# Design review: an antibody Fv against a Pseudomonas NTF2 fold immunity protein domain-containing protein

Target sequence: MTDKEVSLRALKNVNEFMAEMNSWEAEFFKVRKESLAGGGDDPAIKASFGGRLEKILNKFALKDKSNFGRLIDLGCVNPPTYDPQSDVIEVISVSGDEVVFQIQQTVGVEVTSRIVMVCKAGEWKIKKKESLGYDDKWKRSPL

Starting Fv, numbered sequentially along each chain: VH: QITLKESGPTLVKPTQTLTLTCTFSGFSLATDDVDVSWIRQPPGKALEWLALIWSSDATTNNPSLKSRLTVTKDTSKNQVVLTMTNMDPVDTATYYCARVDWVRGLDYWGQGTLVTVSS VL: DIQMTQSPSSLSTSVGDRVTITCRASQGIAFALAWYQQKPGKAPKLLIYEADSLESGVASRFSGSGSGTDFTFTISSLQPEDVATYFCQQRLSTPWTFGQGTKLEIK

The two are predicted to dock like this:
């Protein structure tokens, strides 16, 4: 594969990941907010959304304690962690089997992150995510 | 043979909601891994990308239109539906749906439908 | 948003002439650029993808080049059926954005 085809295939997968995570998190936030207004945090809701998150992570990411870390303390935020409508994506590097994207949030906390994509068995998957810390150092982050 | 066709009203009054339907033939929204985009073109002006609906039903909308856009899918009718609220005369345009190929781009377009917004 | 600046806005030239249209991105988009042809009253048609790859069934007189921020679309020998508006599109980052278009006419 050429570097052009490699970067576009990886770009598809990172964009789809961000869109699915956005949809999942926005819906989870809405449902959880409504449940809390009704007098409690429903364990069936957390189980359902945890299962959906696990399916997204299995689809797009290599299995890794950090990549799957959000399953341990299942939470949601508003605005969502990923926002395909307002986040800015840059290609930092491209090779035959690795692409690095930088993602700049423009709404909310405005975190800068990098997602490393690798090709395994013809499929582009997320190897790791790092976020730029307050000390200007990159730190491993859950997805 | 892959074809896409837009349908819906050609005249809408200001403040009304526009609903447009894109109907597909030559592939199946139910079984094929297909992403679809909406694009518009005001008369004599540049094309503007509106939205993308993924095969997973996730959506990505142009932020310049804020929350005015909703895109949904009806797989039983092989259709994608665009809903745009609070229409204004500046929204007068030809509206297109297109299939997304992530390497090639927008490879199949509908013929387009002109929507005029006026009192 | 990534702005796409296309030049010229219109061009009138003769059959057989070489046509060159440029497109500049406001930031680097690598090779994530496509070129489309739109004839009057019709939907756009994809001509060039990945900046320089010719779409299947498109005449070999059409070509593209460039990467990063500066891109060029060329018709090597203009034909009468090439009267159309041509525009570029970046696909690196949403919102996907288009150039303003170049209206091509034959004298």
């Amino acid at each position: 594969m050429t570097d052009k085809e490699v970067s576009l295939r990886a770009l598809k997968n990172v964009n789809e990941f961000m869109a699915e995570m956005n949809s999942w998190e926005a819906e989870f936030f809405k449902v959880r907010k409504e449940s809390l207004a009704g007098g409690g945090d429903d364990p069936a809701i957390k189980a359902s959304f945890g299962g959906r998150l696990e399916k997204i992570l299995n689809k797009f990411a290599l299995k890794d304690k950090s990549n799957f870390g959000r399953l341990i303390d299942l939470g949601c935020v508003n605005p969502p962690t990923y926002d395909p409508q307002s986040d800015v994506i840059e290609v930092i590097s491209v090779s035959g089997d690795e692409v690095v994207f930088q993602i700049q949030q423009t709404v909310g906390v405005e975190v800068t992150s990098r997602i490393v994509m690798v090709c395994k068995a013809g499929e582009w998957k997320i190897k790791k995510k790092e976020s730029l810390g307050y000390d200007d150092k990159w730190k491993r982050s859950p997805l | 043979q892959i074809t896409l066709k837009e349908s819906g009203p050609t005249l809408v009054k200001p403040t009304q909601t526009l609903t447009l339907t894109c109907t597909f033939s030559g592939f199946s929204l139910a079984t094929d891994d297909v992403d679809v985009s909406w694009i518009r073109q005001p008369p004599g002006k540049a094309l503007e990308w509106l939205a993308l609906i993924w095969s997973s039903d996730a959506t990505t909308n142009n932020p310049s239109l804020k929350s005015r856009l909703t895109v949904t899918k009806d797989t039983s009718k092989n259709q994608v539906v665009l809903t745009m609220t609070n229409m204004d005369p500046v929204d007068t345009a030809t509206y297109y749906c297109a299939r997304v190929d992530w390497v090639r781009g927008l490879d199949y377009w509908g013929q387009g439908t002109l929507v005029t917004v006026s009192s | 948003d990534i702005q796409m600046t296309q030049s010229p806005s219109s061009l009138s030239t003769s059959v057989g002439d070489r046509v060159t249209i440029t497109c500049r991105a406001s930031q680097g988009i690598a090779f994530a650029l496509a070129w489309y042809q739109q004839k009057p009253g019709k939907a756009p048609k994809l001509l060039i993808y990945e900046a320089d790859s010719l779409e299947s069934g498109v005449a070999s007189r059409f070509s593209g080049s460039g990467s990063g921020t500066d891109f060029t679309f060329t018709i090597s020998s203009l034909q009468p059926e090439d009267v159309a508006t041509y525009f570029c599109q970046q696909r690196l980052s949403t919102p996907w954005t288009f150039g303003q278009g170049t209206k091509l006419e034959i004298k």

All structures and binding effects described here come from computational prediction, with no laboratory measurement behind them.

## 1. Light-chain S93->F

Light-chain S93, in CDR-L3, only grazes target D87, V88 and I89. S93->F is predicted to impair binding severely, so the starting design remains the baseline. The mutant cannot be placed reliably on the target. A rigid aromatic ring may fit poorly beside this stretch of the target.

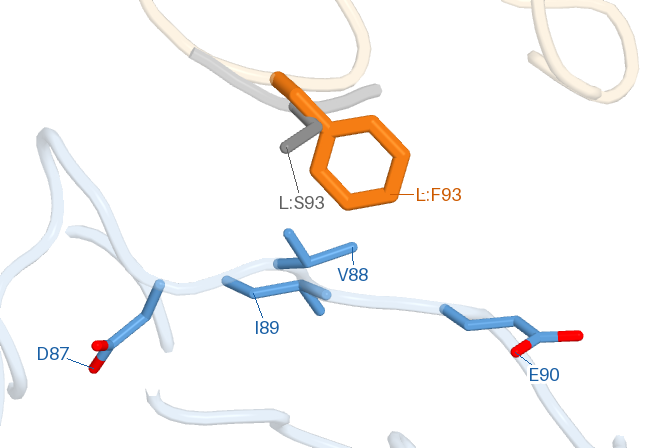
Light-chain S93->F beside target D87, V88, I89 and E90, with the old side chain gray, the new one orange and target residues blue. These views use one predicted model apiece and draw its polar contacts as dashes; the text follows the consensus of the predictions, so the two can differ.

## 2. Heavy-chain D35->G

Heavy-chain D35, in CDR-H1, lies just within reach of target K12. My read on D35->G is a large loss in predicted affinity, and the edit is dropped. No dependable binding mode emerges. Glycine removes a negative charge near the lysine, which may matter even with so little direct contact.

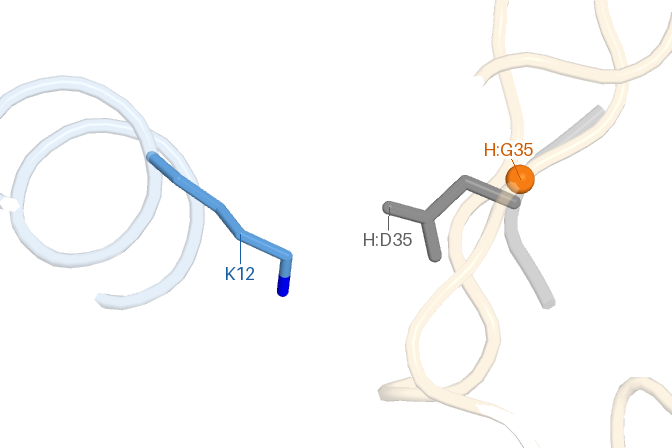
Heavy-chain D35->G near target K12, with the mutant overlaid on the baseline's pose.

## 3. Light-chain A32->L

Light-chain A32, in CDR-L1, brushes target L8. A32->L is expected to make the Fv a much looser binder than the baseline, so alanine stays. The modelled complex is too uncertain to supply contacts, but leucine may need more room than the target helix leaves.

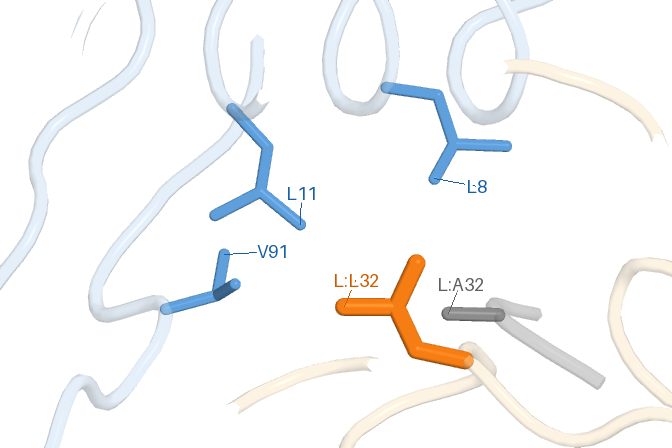
Light-chain A32->L with target L8, L11 and V91.

## 4. Heavy-chain S56->Y + N61->Q

In CDR-H2, heavy-chain S56 hydrogen-bonds to target E20, and heavy-chain N61 makes a backbone hydrogen bond to target Q85. Together the edits are predicted to weaken binding greatly, and neither is kept. The mutant has no convincing placement. Tyrosine may be too long to reproduce serine's bond, although the two edits' effects cannot be separated.

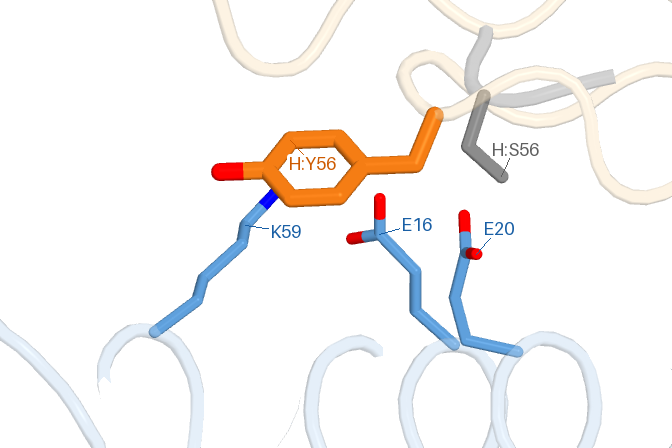
Heavy-chain S56->Y with target E16, E20 and K59.

## 5. Heavy-chain S56->P

This mutant changes only heavy-chain S56, the hydrogen-bond partner of target E20. I read S56->P as a steep drop in computed affinity, and the baseline stands. How the mutant would sit is unresolved. Proline lacks the hydroxyl and constrains the backbone, either of which could disrupt the loop's approach to the glutamate.

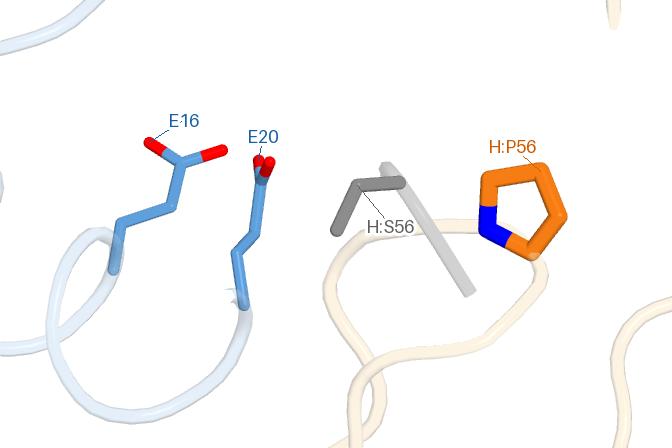
Heavy-chain S56->P near target E16 and E20, with the mutant overlaid on the baseline's pose.

## 6. Heavy-chain W54->F

Heavy-chain W54, in CDR-H2, rests against N15, E16 and A19 on a target helix. W54->F is expected to make a much tighter binder, and this mutant becomes the baseline.

Phenylalanine keeps the same partners. Elsewhere, heavy-chain D33 gains a salt bridge to target K12, light-chain F31 meets target S7, and light-chain L92 meets target I89, while heavy-chain N61 loses its bond to target Q85. The smaller ring may let the surrounding loops settle more closely onto the target.

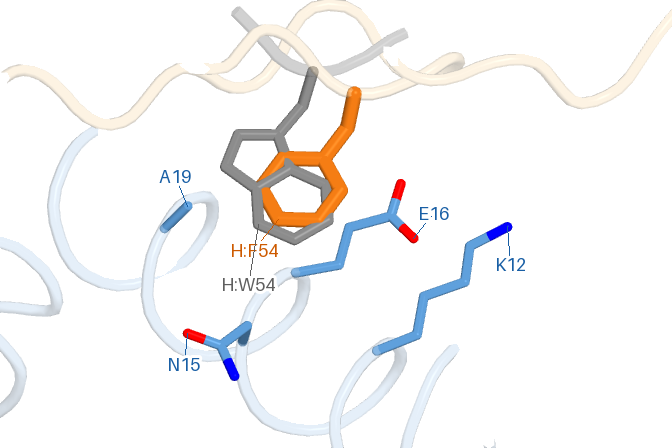
Heavy-chain W54->F with target K12, N15, E16 and A19.

## 7. Heavy-chain W102->F

In the current baseline, heavy-chain W102 of CDR-H3 spans target L11, K12 and N15. W102->F is predicted to damage binding badly, so tryptophan is retained.

Phenylalanine reaches only target K12. Heavy-chain V103 picks up target L8, but heavy-chain A58 loses target A19. This position seems to need the broad indole surface to cover neighbouring turns of the helix.

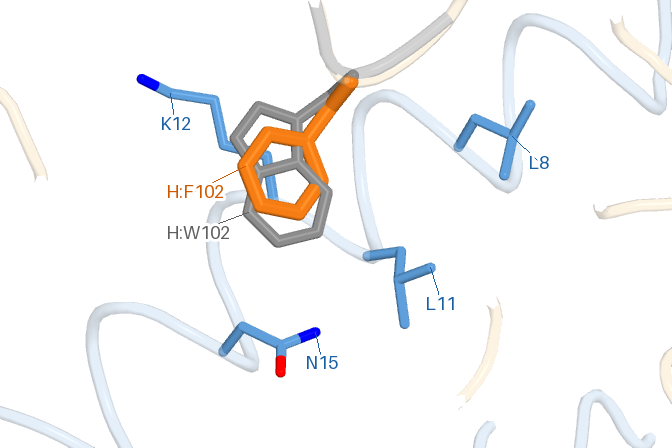
Heavy-chain W102->F with target L8, L11, K12 and N15.

## 8. Light-chain D52->Y

Light-chain D52, in CDR-L2, forms a salt bridge with target K4. My read on D52->Y is that modelled affinity falls sharply, and the edit is set aside.

Tyrosine hardly engages the lysine. The bridge from heavy-chain D33 to target K12 also disappears, as does the contact between light-chain F31 and target S7. Lost charge pairing is the likely cause, perhaps compounded by the ring's bulk.

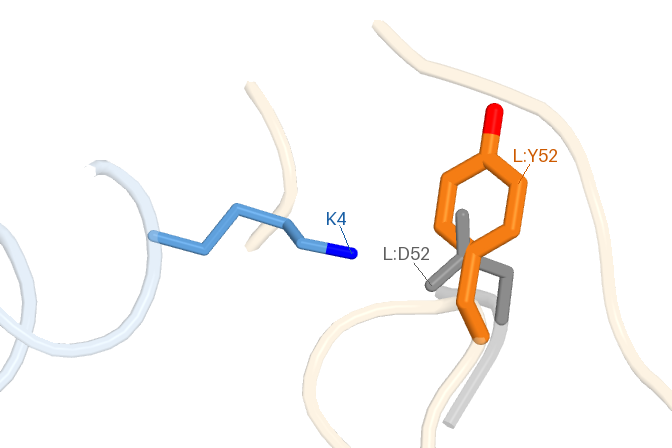
Light-chain D52->Y beside target K4.

## 9. Heavy-chain D35->W

Heavy-chain D35 still has only marginal contact with target K12. D35->W is expected to leave the Fv a far looser binder, and the baseline is unchanged. The prediction settles on no trustworthy arrangement. Since both glycine and tryptophan fare badly, the missing carboxylate is a plausible common cause.

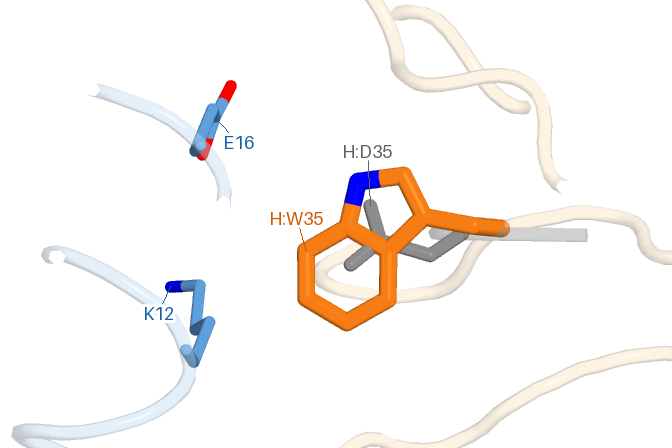
Heavy-chain D35->W with target K12 and E16.

## 10. Heavy-chain D35->Y + light-chain T94->I

Heavy-chain D35 skims target K12, while light-chain T94, in CDR-L3, hydrogen-bonds to the backbone of target P84. The pair is predicted to impair binding heavily, and neither edit carries forward.

Tyrosine lies against target K12 and bonds to target E16, and heavy-chain S55 gains a bond to the same glutamate. Isoleucine touches target P84 but loses the hydrogen bond. Heavy-chain T60, heavy-chain W102 and light-chain F31 lose target P84, L11 and S7, respectively. The new contacts apparently cannot repay the lost charge, bond and packing, though neither edit can be singled out.

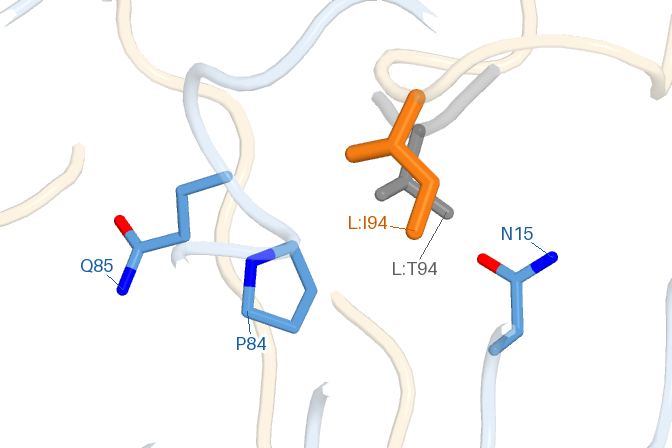
Light-chain T94->I with target N15, P84 and Q85.

## 11. Light-chain S93->W

In this baseline, light-chain S93 hydrogen-bonds to the backbone of target I89. I read S93->W as a major loss in predicted affinity, so the baseline holds.

Tryptophan contacts target N15, M18, P84, D87 and I89, bonding to the backbones of P84 and D87. Heavy-chain N61 also regains its bond to target Q85. These additions do not explain the result. Losing the bond to target I89, or accommodating a bulky ring, may outweigh them.

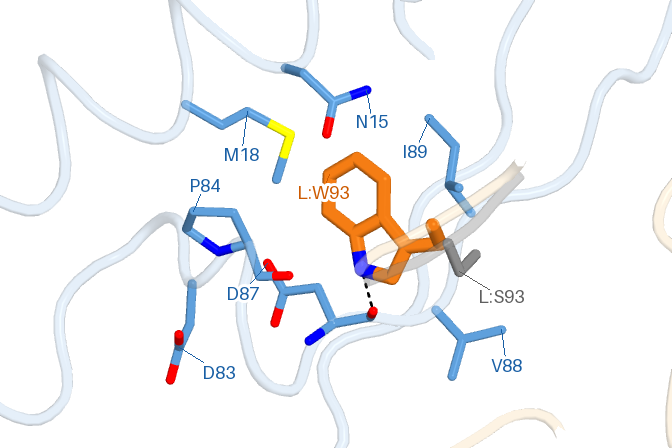
Light-chain S93->W with target N15, M18, D83, P84, D87, V88 and I89.

## 12. Heavy-chain T60->I

Heavy-chain T60, in CDR-H2, sits against P84 and Q85 in a target loop. T60->I is predicted to improve binding, and it joins heavy-chain W54->F in the baseline.

Isoleucine keeps those partners and adds target A19. Heavy-chain N61 recovers its backbone bond to target Q85, while light-chain F31 loses target S7. A nonpolar side chain plausibly suits the space between the target's alanine and proline better than a hydroxyl does.

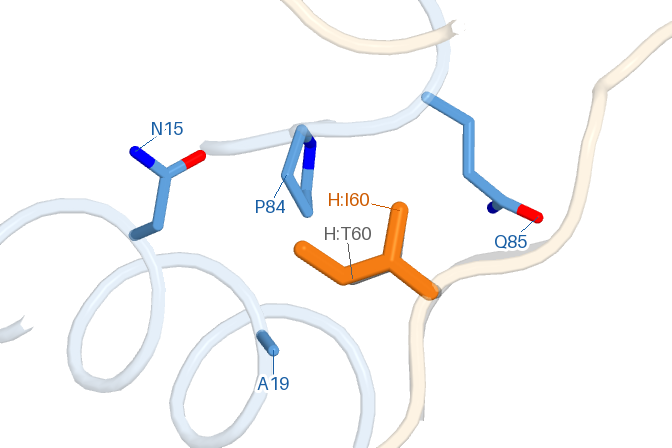
Heavy-chain T60->I with target N15, A19, P84 and Q85.

## 13. Light-chain D52->Q

Light-chain D52 remains paired with target K4. D52->Q is expected to make a looser binder than the baseline and is not adopted. Glutamine is polar but neutral, and it makes only glancing contact with the lysine. Alongside the tyrosine mutant, this suggests that the negative charge is what matters here.

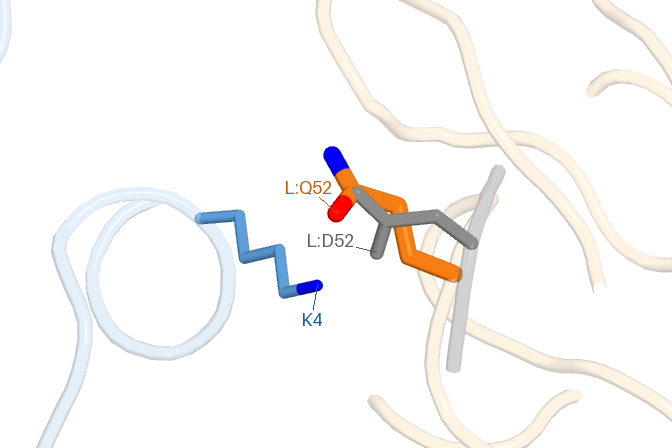
Light-chain D52->Q beside target K4.

## 14. Heavy-chain D33->S

Heavy-chain D33, in CDR-H1, forms a salt bridge with target K12. D33->S makes no real difference to predicted binding, and the baseline keeps aspartate. Serine has no consistent target contact, so this bridge appears dispensable, perhaps because heavy-chain D35 still offers negative charge nearby.

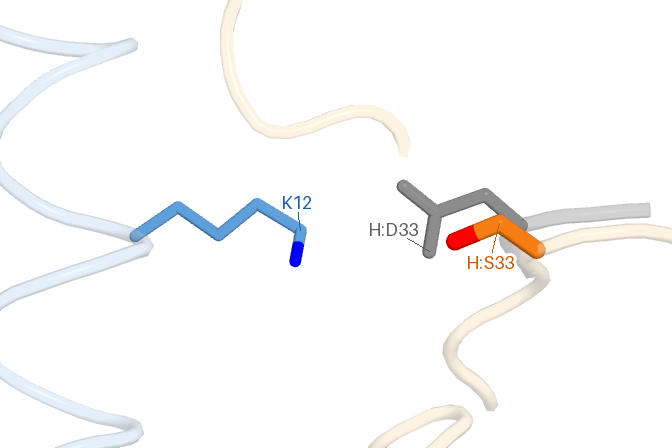
Heavy-chain D33->S beside target K12.

## 15. Light-chain R91->Y + S93->N

In CDR-L3, light-chain R91 scarcely reaches target L11, and light-chain S93 bonds to the backbone of target I89. My read on the pair is a gain in computed affinity, and both edits enter the baseline.

Tyrosine settles against target L8. Asparagine preserves the backbone bond and adds packing with target V88 and I89. Light-chain F31 regains target S7, light-chain E50 gains a backbone bond to target K4, and light-chain L92 loses target I89. An aromatic ring may suit this leucine patch better than arginine, and asparagine may fill space without crowding, but neither edit is tested alone.

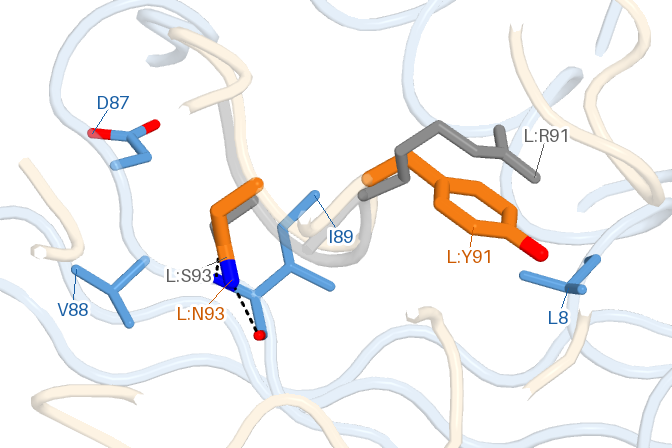
Light-chain R91->Y + S93->N with target L8, D87, V88 and I89.

## The resulting design

The best design carries heavy-chain W54->F + T60->I and light-chain R91->Y + S93->N. It is predicted to bind far better than the starting Fv, with a confidently modelled interface.

Final sequence: VH: QITLKESGPTLVKPTQTLTLTCTFSGFSLATDDVDVSWIRQPPGKALEWLALIFSSDATINNPSLKSRLTVTKDTSKNQVVLTMTNMDPVDTATYYCARVDWVRGLDYWGQGTLVTVSS VL: DIQMTQSPSSLSTSVGDRVTITCRASQGIAFALAWYQQKPGKAPKLLIYEADSLESGVASRFSGSGSGTDFTFTISSLQPEDVATYFCQQYLNTPWTFGQGTKLEIK

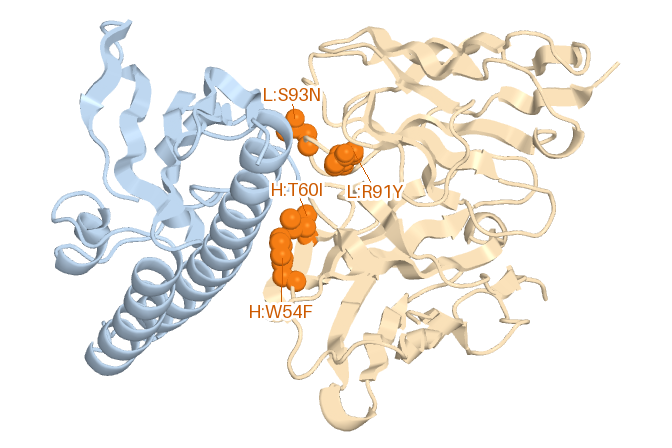
The whole final complex, with the target pale blue, the binder pale orange and side chains that differ from the start as orange spheres.

## What this target wants

Along the target helix, the predictions favor aromatics sized to their positions: phenylalanine at heavy-chain 54 against target N15 and E16, and tryptophan at heavy-chain 102 across target L11, K12 and N15. They also favor acids facing the lysines. Light-chain D52 pairs with target K4, and heavy-chain D35 bridges to target K12 in the final model, whereas heavy-chain D33 appears optional.

Near target P84, the predictions favor nonpolar isoleucine at heavy-chain 60. The best design also bonds to the backbones of target P84 and I89 through compact polar residues, light-chain T94 and N93, and sets light-chain Y91 against target L8. The evidence for these three residues comes from paired edits.

The predictions argue against aromatics at light-chain 93, leucine at light-chain 32 and proline in place of heavy-chain S56, which bonds to target E16 and E20 in the final model. They also disfavor shrinking heavy-chain W102 or neutralizing heavy-chain D35 or light-chain D52.